The target was a DUF192 domain-containing protein from a Gemmatimonadota bacterium, with the sequence: MKLLVFLLAAAAAFPFAKPNAEVRLDSGGPANSVTAATEATALVIFRGDTVRAEVANTPETRGQGLMFRDAVPDGTGMLFVFDREAQRSFWMQNTFVALDVAWIDRNFVIVDIQQMEPETTDIHDGARPAMYALEVRQGWFAEKDIRVGDRCELIFSP

The starting design was an 83-residue minibinder: EILKVAVDDDMTPRDIIELANIVLGPAEVDDKSLFTLVQALFVLDLEERKEYARRLKERIAKRGTKQARFLINELDDIIEESQ

Structure prediction before any mutation:
Amino acid sequence: MKLLVFLLAAAAAFPFAKPNAEVRLDSGGPANSVTAATEATALVIFRGDTVRAEVANTPETRGQGLMFRDAVPDGTGMLFVFDREAQRSFWMQNTFVALDVAWIDRNFVIVDIQQMEPETTDIHDGARPAMYALEVRQGWFAEKDIRVGDRCELIFSP
Amino acid sequence: EILKVAVDDDMTPRDIIELANIVLGPAEVDDKSLFTLVQALFVLDLEERKEYARRLKERIAKRGTKQARFLINELDDIIEESQ
């Protein structure tokens, strides 16, 4: 069987700005069901330091993560929300900003922190099961003295 | 000898999915390209997306790389997606 198989360098052909799956926030109105995945945010609070995070809580938003971003400003990031506590893994394909990731268990405790380099496909496996993960600019956790074992509070925006 | 899929600038994500389904050479499609295909699945409706995710999972199940295992987890996430 002769099939022409080309390398799919189609990342530029995929509109990563395509509408995300809708996330409903308490309101049930179908006409104003927002593409809330792009507006879904949370505050992740570590004592005196806060991350204003975008929320990734669908397979699509979790798979996309912070891909193609030009920057992740200090005090911002992405909060990955899973439906159950389990082993969670991350990689940096199509991710141009150096990130740190914290795995957070169901009790809001950081159970692992790893540094991730841009555009690498090395798989970063969390050391413990996690219900959440938080990605921020690489170095931010260290600058704020945030460590494994620290507890956070999550405040989701409507 | 290298088999390659030509991606036309006018190809939609659905076109890419259909072409990838015809082409079944694991040695010719690297894990990065498979990730692009997985992301393309989100232009499909829920039931079609799940079916293609199951087919892709079967095709990569024996690769044995950590990247393939990562992609299998992504595909499982899609397969378990609620309506």
């Amino acid at each position: 069987m002769k099939l022409l198989v080309f390398l799919l360098a189609a990342a530029a052909a995929f509109p990563f700005a395509k509408p995300n799956a809708e996330v409903r926030l308490d309101s049930g109105g179908p006409a104003n069901s927002v593409t809330a995945a792009t507006e879904a945010t949370a505050l992740v609070i570590f004592r005196g330091d806060t991350v204003r995070a975008e929320v990734a809580n669908t397979p699509e938003t979790r798979g996309q993560g912070l891909m193609f971003r030009d920057a992740v400003p200090d005090g911002t990031g992405m909060l990955f929300v899973f439906d159950r506590e389990a082993q969670r893994s991350f990689w940096m394909q199509n991710t141009f900003v150096a990130l740190d990731v914290a795995w957070i268990d169901r009790n809001f405790v950081i159970v692992d922190i790893q540094q991730m380099e841009p555009e690498t496909t090395d798989i970063h496996d969390g050391a413990r099961p996690a219900m959440y993960a938080l990605e921020v600019r690489q170095g931010w956790f260290a600058e704020k003295d945030i460590r494994v074992g620290d507890r956070c509070e999550l405040i989701f925006s409507p | 000898e290298i088999l390659k899929v030509a991606v036309d600038d006018d190809m939609t994500p659905r076109d890419i999915i259909e072409l990838a389904n015809i082409v079944l050479g694991p040695a010719e499609v690297d894990d990065k390209s498979l990730f692009t295909l997985v992301q393309a699945l989100f232009v499909l409706d829920l039931e079609e997306r799940k079916e293609y995710a199951r087919r892709l999972k079967e095709r990569i199940a024996k690769r044995g790389t950590k990247q393939a295992r990562f992609l299998i987890n992504e595909l499982d996430d899609i397969i378990e997606e609620s309506q």

The site had three parts. Target residues P59 to Q64 formed a helical patch, and target loops carrying S89 to Q93 and T121 to D125 offered a mixture of aromatic, aliphatic and polar groups. The binder's second and fourth helices lay against these two surfaces, while its first strand paired with a hydrophobic strand near the target's N terminus. All structures and effects on binding described here came from computational prediction, not from experiment.

The predicted consequence of F35->D for complex formation was a loss relative to the starting design. On the binder's second helix, F35 had rested against target M67, W91 and Q93, but with aspartate there the binder could not be placed reliably. Trading a broad ring for a short carboxylate probably removed nonpolar packing and put a charge where it would be poorly solvated. The starting sequence remained the working design.

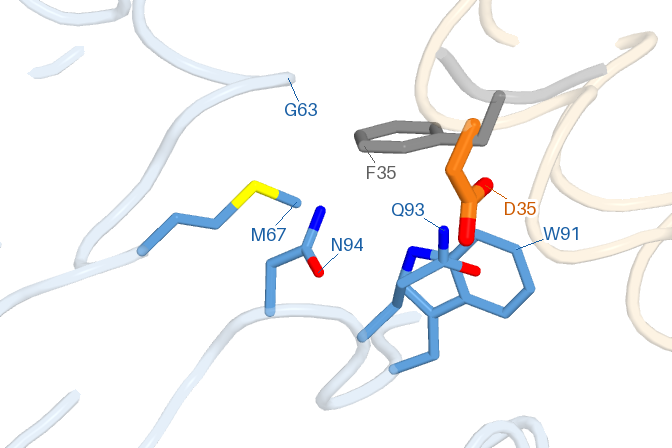
F35->D is overlaid on the earlier pose near target M67, W91 and Q93, with the old side chain gray, the new one orange and target residues blue. The close-ups each come from a single predicted structure, whose polar contacts are dashed; only those that persist from model to model count as bonds in the text.

With V5->L/T36->Y/E81->H installed, the mutant was predicted to be an inferior binder. Binder V5 had formed a backbone hydrogen bond with target V5 and packed against target V5 and F6. On the second helix, T36 had only grazed target A10, A11 and F14, while loop residue E81 had leaned on target P59. No dependable complex emerged. Extra bulk at position 5 or 36 may have interfered, but the changes could not be judged separately, and none was kept.

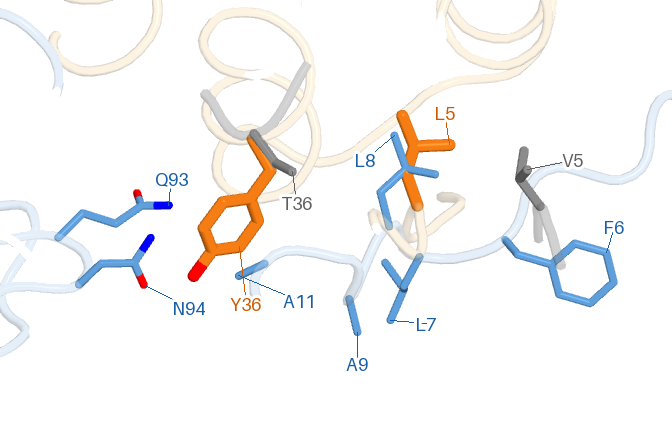
V5->L and T36->Y are shown on the earlier pose, with target F6 to A9, A11, Q93 and N94.

Binding was modelled for K4->G/V43->M/Q67->E, which neither helped nor hurt appreciably. Binder position 4 gave up its backbone hydrogen bond to target F6 and merely brushed target A9. On the fourth helix, Q67 had packed against target W91 and hydrogen-bonded to the backbone of target T121, whereas E67 kept only a glancing contact with the tryptophan. Position 43, previously unengaged, just reached target L3. The binder shifted and brought its V7 against target V5, which may have offset the losses. The working design was unchanged.

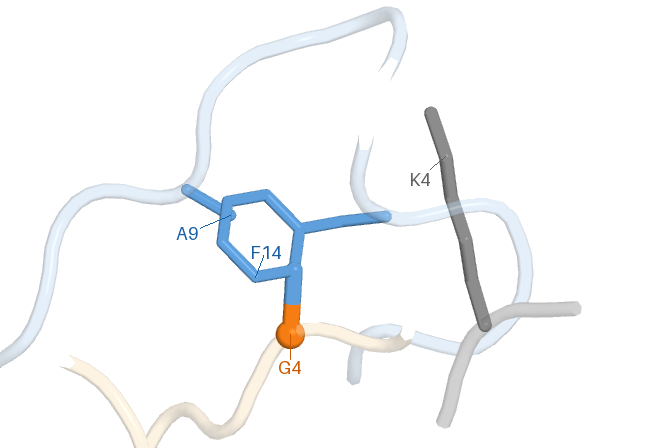
K4->G appears near target A9 and F14, with the old binder superimposed on the new pose.

For K66->L, the computed effect on complex formation was essentially nil. Lysine and leucine alike only skimmed target I123 from the fourth helix, although the pose moved and binder L19 met target L7. A side chain this peripheral presumably buried too little surface for added hydrophobicity to pay. The lysine stayed.

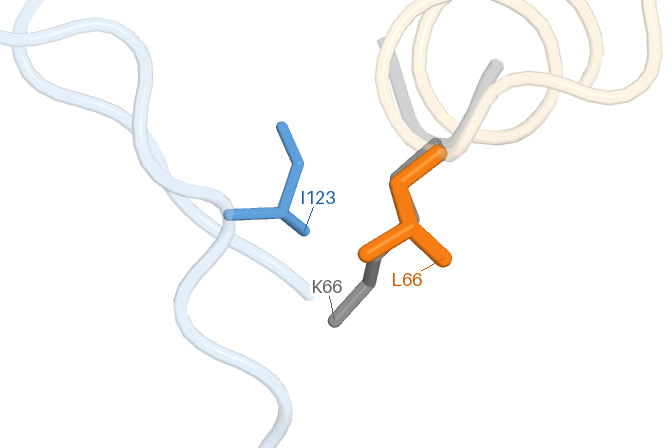
K66->L is drawn beside target I123, with the old binder placed on the new pose.

Carrying V5->M/P13->E/Q39->T, the design was expected to bind less well. Binder V5 had paired with the target strand, Q39 on the second helix had lain against target G63, and P13 on the first helix had made no lasting contact. The mutant had no well-defined binding mode, so contacts could not identify the cause. Threonine may have been too short to reach the glycine, or flexible methionine a poor substitute for strand-favoring valine. All three changes were dropped.

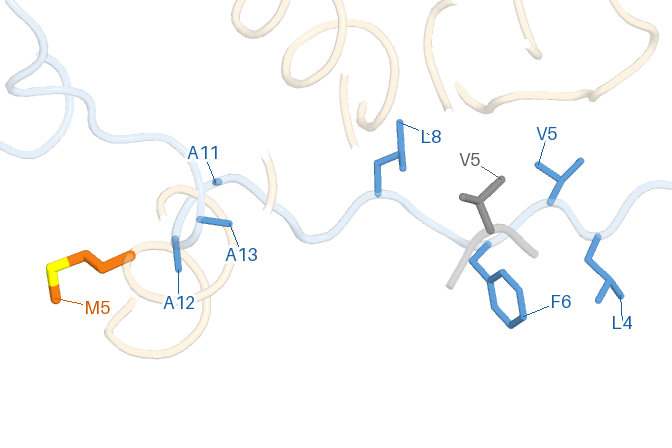
V5->M is overlaid on the earlier pose among target residues including L4, V5, F6 and L8.

When F70->Y was evaluated, it hurt predicted binding. From the fourth helix, binder F70 had nestled among target S89, F90, W91 and I123, and the tyrosine mutant could not be positioned with confidence. The only addition was a hydroxyl, which suggested that this pocket had little room, or no suitable hydrogen-bond partner, at the tip of the ring. Phenylalanine was retained.

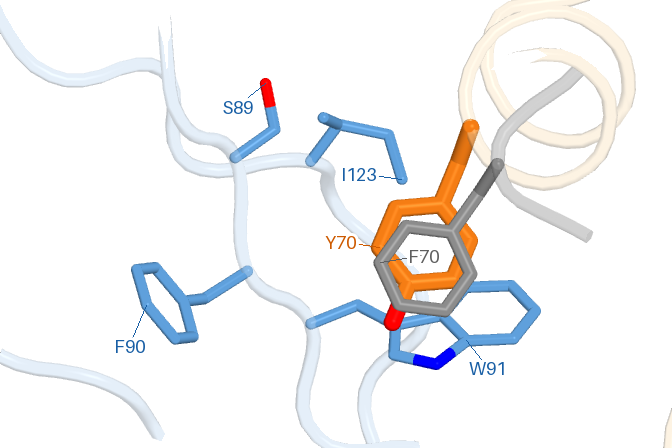
F70->Y is shown with target S89, F90, W91 and I123.

The change D77->R brought a predicted loss in complex formation. Farther along the fourth helix, binder D77 had touched target P59 and formed a salt bridge with target R62. Reversing the charge left the arrangement of the complex uncertain, most likely because an attractive ion pair had been exchanged for two arginines that would repel each other. The aspartate was kept.

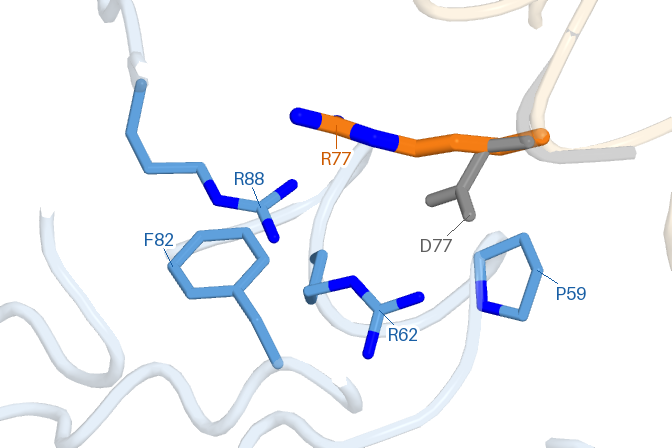
D77->R is set on the earlier pose with target P59, R62, F82 and R88.

With F42->L in place, the modelled binder was an inferior one. Binder F42, on the second helix, had covered target P59 and E60, and no trustworthy pose was found with leucine. Aromatic faces stack well on proline rings, so preserving hydrophobicity without the shape of phenylalanine was apparently insufficient. The change was discarded.

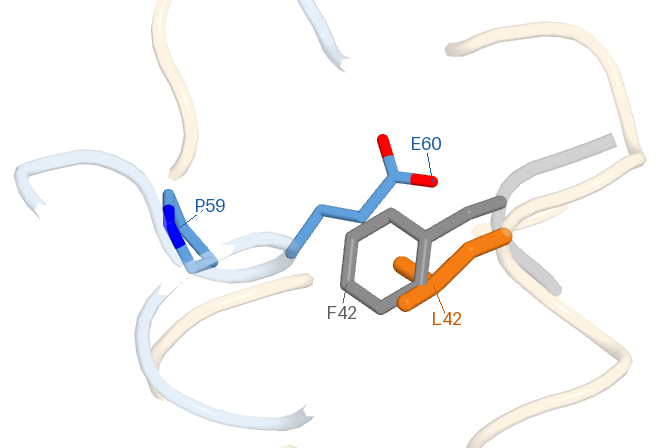
F42->L is overlaid on the earlier pose beside target P59 and E60.

Binding was computed for A6->E, which helped greatly. In the binder's first strand, A6 had made no persistent contact, whereas E6 packed against target L4 and formed a backbone hydrogen bond with it. The pose also adjusted, so that binder L19 met target V5, binder T36 hydrogen-bonded to target Q93, and binder Q67 reached target I123. No salt bridge to the glutamate appeared, and the benefit seemed to come from better seating of the strand and helices together. This mutant became the working design.

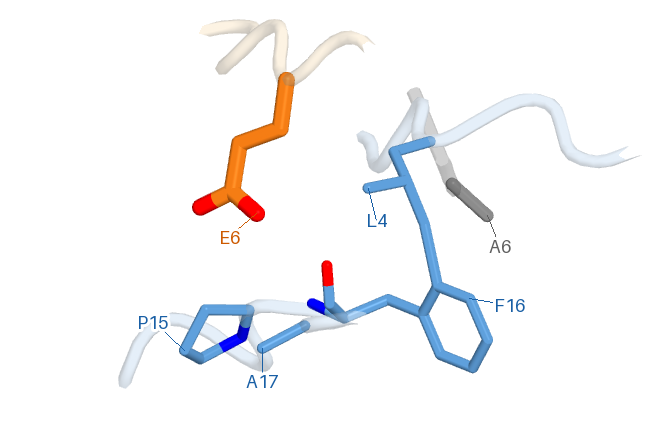
A6->E is shown with target L4, P15, F16 and A17, the old binder being superimposed on the new pose.

On this background, the predicted consequence of F42->W was a large loss. The packing of binder F42 against target P59 and E60 gave way to a complex with no reliable geometry. Tryptophan preserved aromatic character but was probably too large. Taken with the leucine result, this implied a preference for both the size and the flatness of a phenyl ring, and F42 remained.

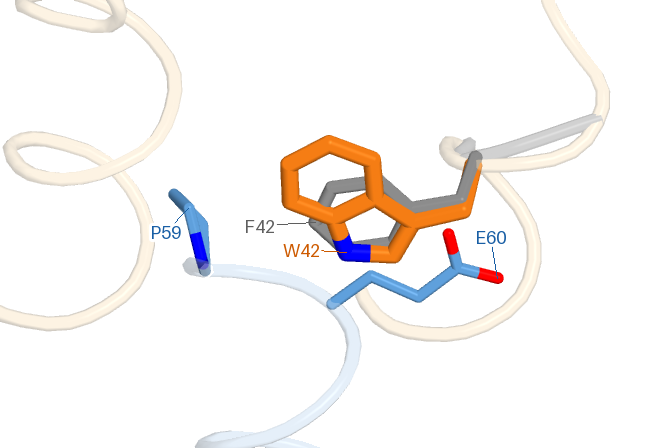
F42->W is drawn on the earlier pose next to target P59 and E60.

With E1->V/E6->I/Q67->V installed, the mutant was predicted to be a far poorer binder. Its first residue exchanged faint contacts with target L8 and A9 for an equally faint one with target L7. Binder I6 lay against target F6 and lacked the backbone bond to target L4. Binder V67 still met target W91 but lost target I123 and the hydrogen bond to target T121, which a valine side chain cannot form. In the shifted pose, binder K32 and T36 lost their hydrogen bonds to target Q93, and K32 also parted from target T121. Nonpolar surface apparently could not replace these directional interactions, although no single change could be blamed. The set was rejected.

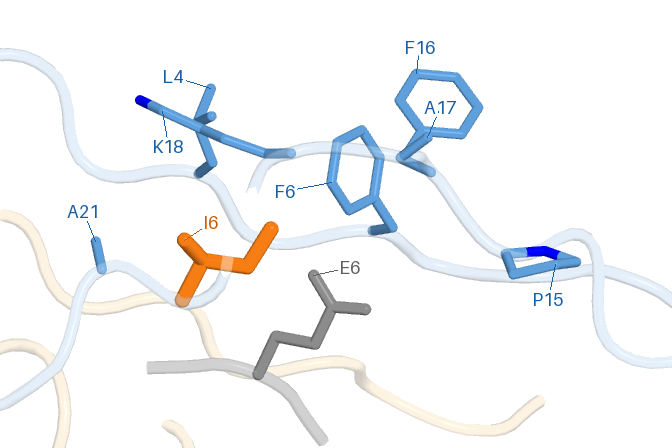
E6->I appears with target L4, F6, P15 to K18 and A21.

Evaluated alone, E1->I hurt modelled binding. The binder's terminal glutamate had only brushed target L8 and A9, and isoleucine found no stable partner. The pose nevertheless moved, separating binder L19 from target V5 and breaking the hydrogen bond between binder T36 and target Q93. The cost thus appeared indirect, and the local contacts did not explain it. E1 was retained.

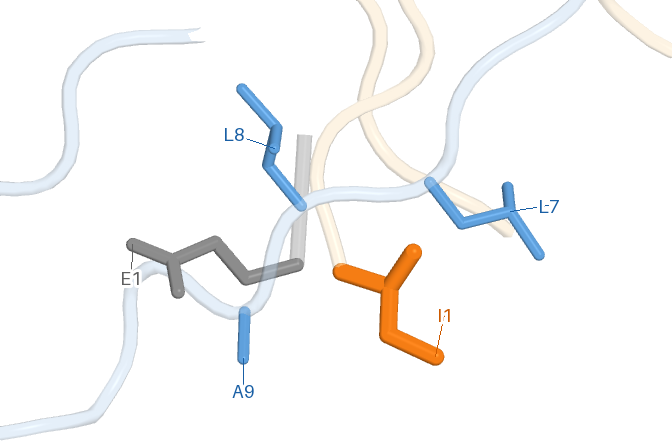
E1->I is shown near target L7, L8 and A9, with the old binder laid over the new pose.

For F70->L, the computed result for complex formation was a severe loss. Where binder F70 had fitted among target S89, F90, W91 and I123, leucine yielded no convincing placement. Its smaller, branched side chain probably could not reproduce the ring's packing. Since tyrosine had also fared worse, the pocket appeared closely matched to phenylalanine, which stayed.

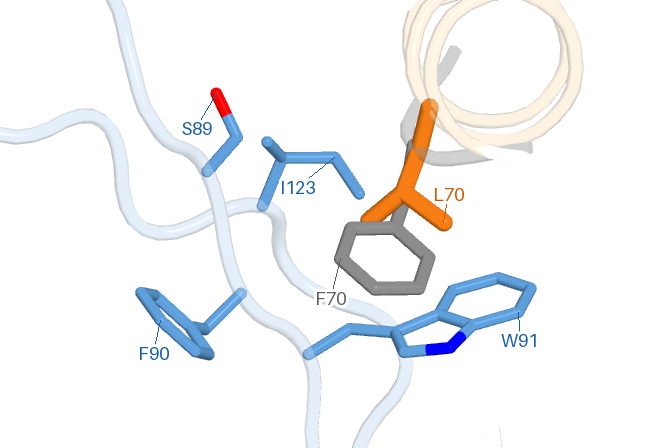
F70->L is drawn among target S89, F90, W91 and I123.

Once E74->H was installed, the design was predicted to be a superior binder. On the fourth helix, E74 had lightly touched target G63, and histidine lightly touched both target R62 and G63. The pose shifted, and binder L19 lost its contact with target V5. These sparse contacts did not account for the improvement. H74 joined E6 in the working design.

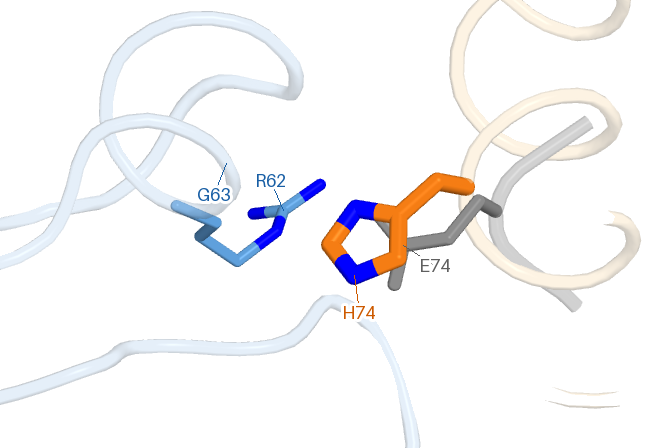
E74->H is shown beside target R62 and G63.

Binding was modelled for D8->T/V43->R/L71->I, which helped. In the loop after the binder's first strand, position 8 moved from grazing target L4 to grazing target E22, and neighboring D9 came to rest on target R24 as the pose shifted. Position 43 had no sustained contact as either valine or arginine. On the fourth helix, I71 packed against target W91, which L71 had not engaged. Fuller coverage of the tryptophan was a plausible contributor, as was the new loop contact, but no change was tested alone. All three were carried forward.

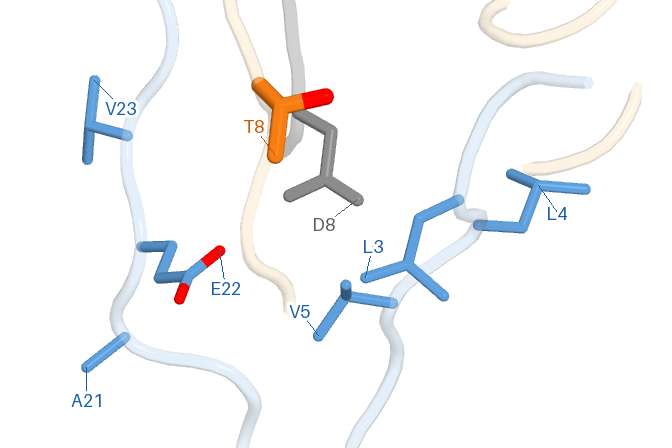
D8->T appears with target L3 to V5 and A21 to V23.

The best design overall combined A6->E/D8->T/V43->R/L71->I/E74->H. It had a confidently modelled interface and was predicted to bind far better than the starting design. Its sequence was: EILKVEVTDDMTPRDIIELANIVLGPAEVDDKSLFTLVQALFRLDLEERKEYARRLKERIAKRGTKQARFIINHLDDIIEESQ

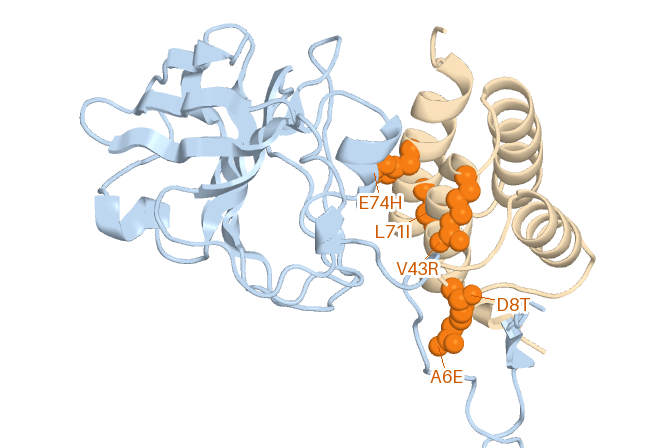
The whole final complex is shown with the target pale blue, the binder pale orange and the side chains that differ from the start as orange spheres.

The predictions favored a binder anchored by phenylalanines: F35 against target G63 and W91, F42 over target P59 and E60, and F70 among target S89, F90, W91 and I123. Binder D31, Q67 and I71 added packing around target W91. Polar interactions surrounded these anchors, with binder D77 paired with target R62, binder K32 and T36 hydrogen-bonded to target Q93, and binder Q67 bonded to the backbone of target T121. Binder K66 formed a salt bridge with target D125 in the final complex, although leucine had been tolerated there earlier.

Glutamate at binder position 6 gave the largest predicted gain, though its pairing with target L4 was not among the firm contacts of the final model, where binder D9 lay against target R24 and L25 and binder I22 against target F6. Histidine was preferred to glutamate at position 74 for no evident structural reason. The predictions argued against aspartate at 35, resizing or reshaping the rings at 42 and 70, a positive charge at 77 and isoleucine at 1. Less directly, they disfavored the combinations that enlarged binder V5 or made positions 6 and 67 hydrophobic.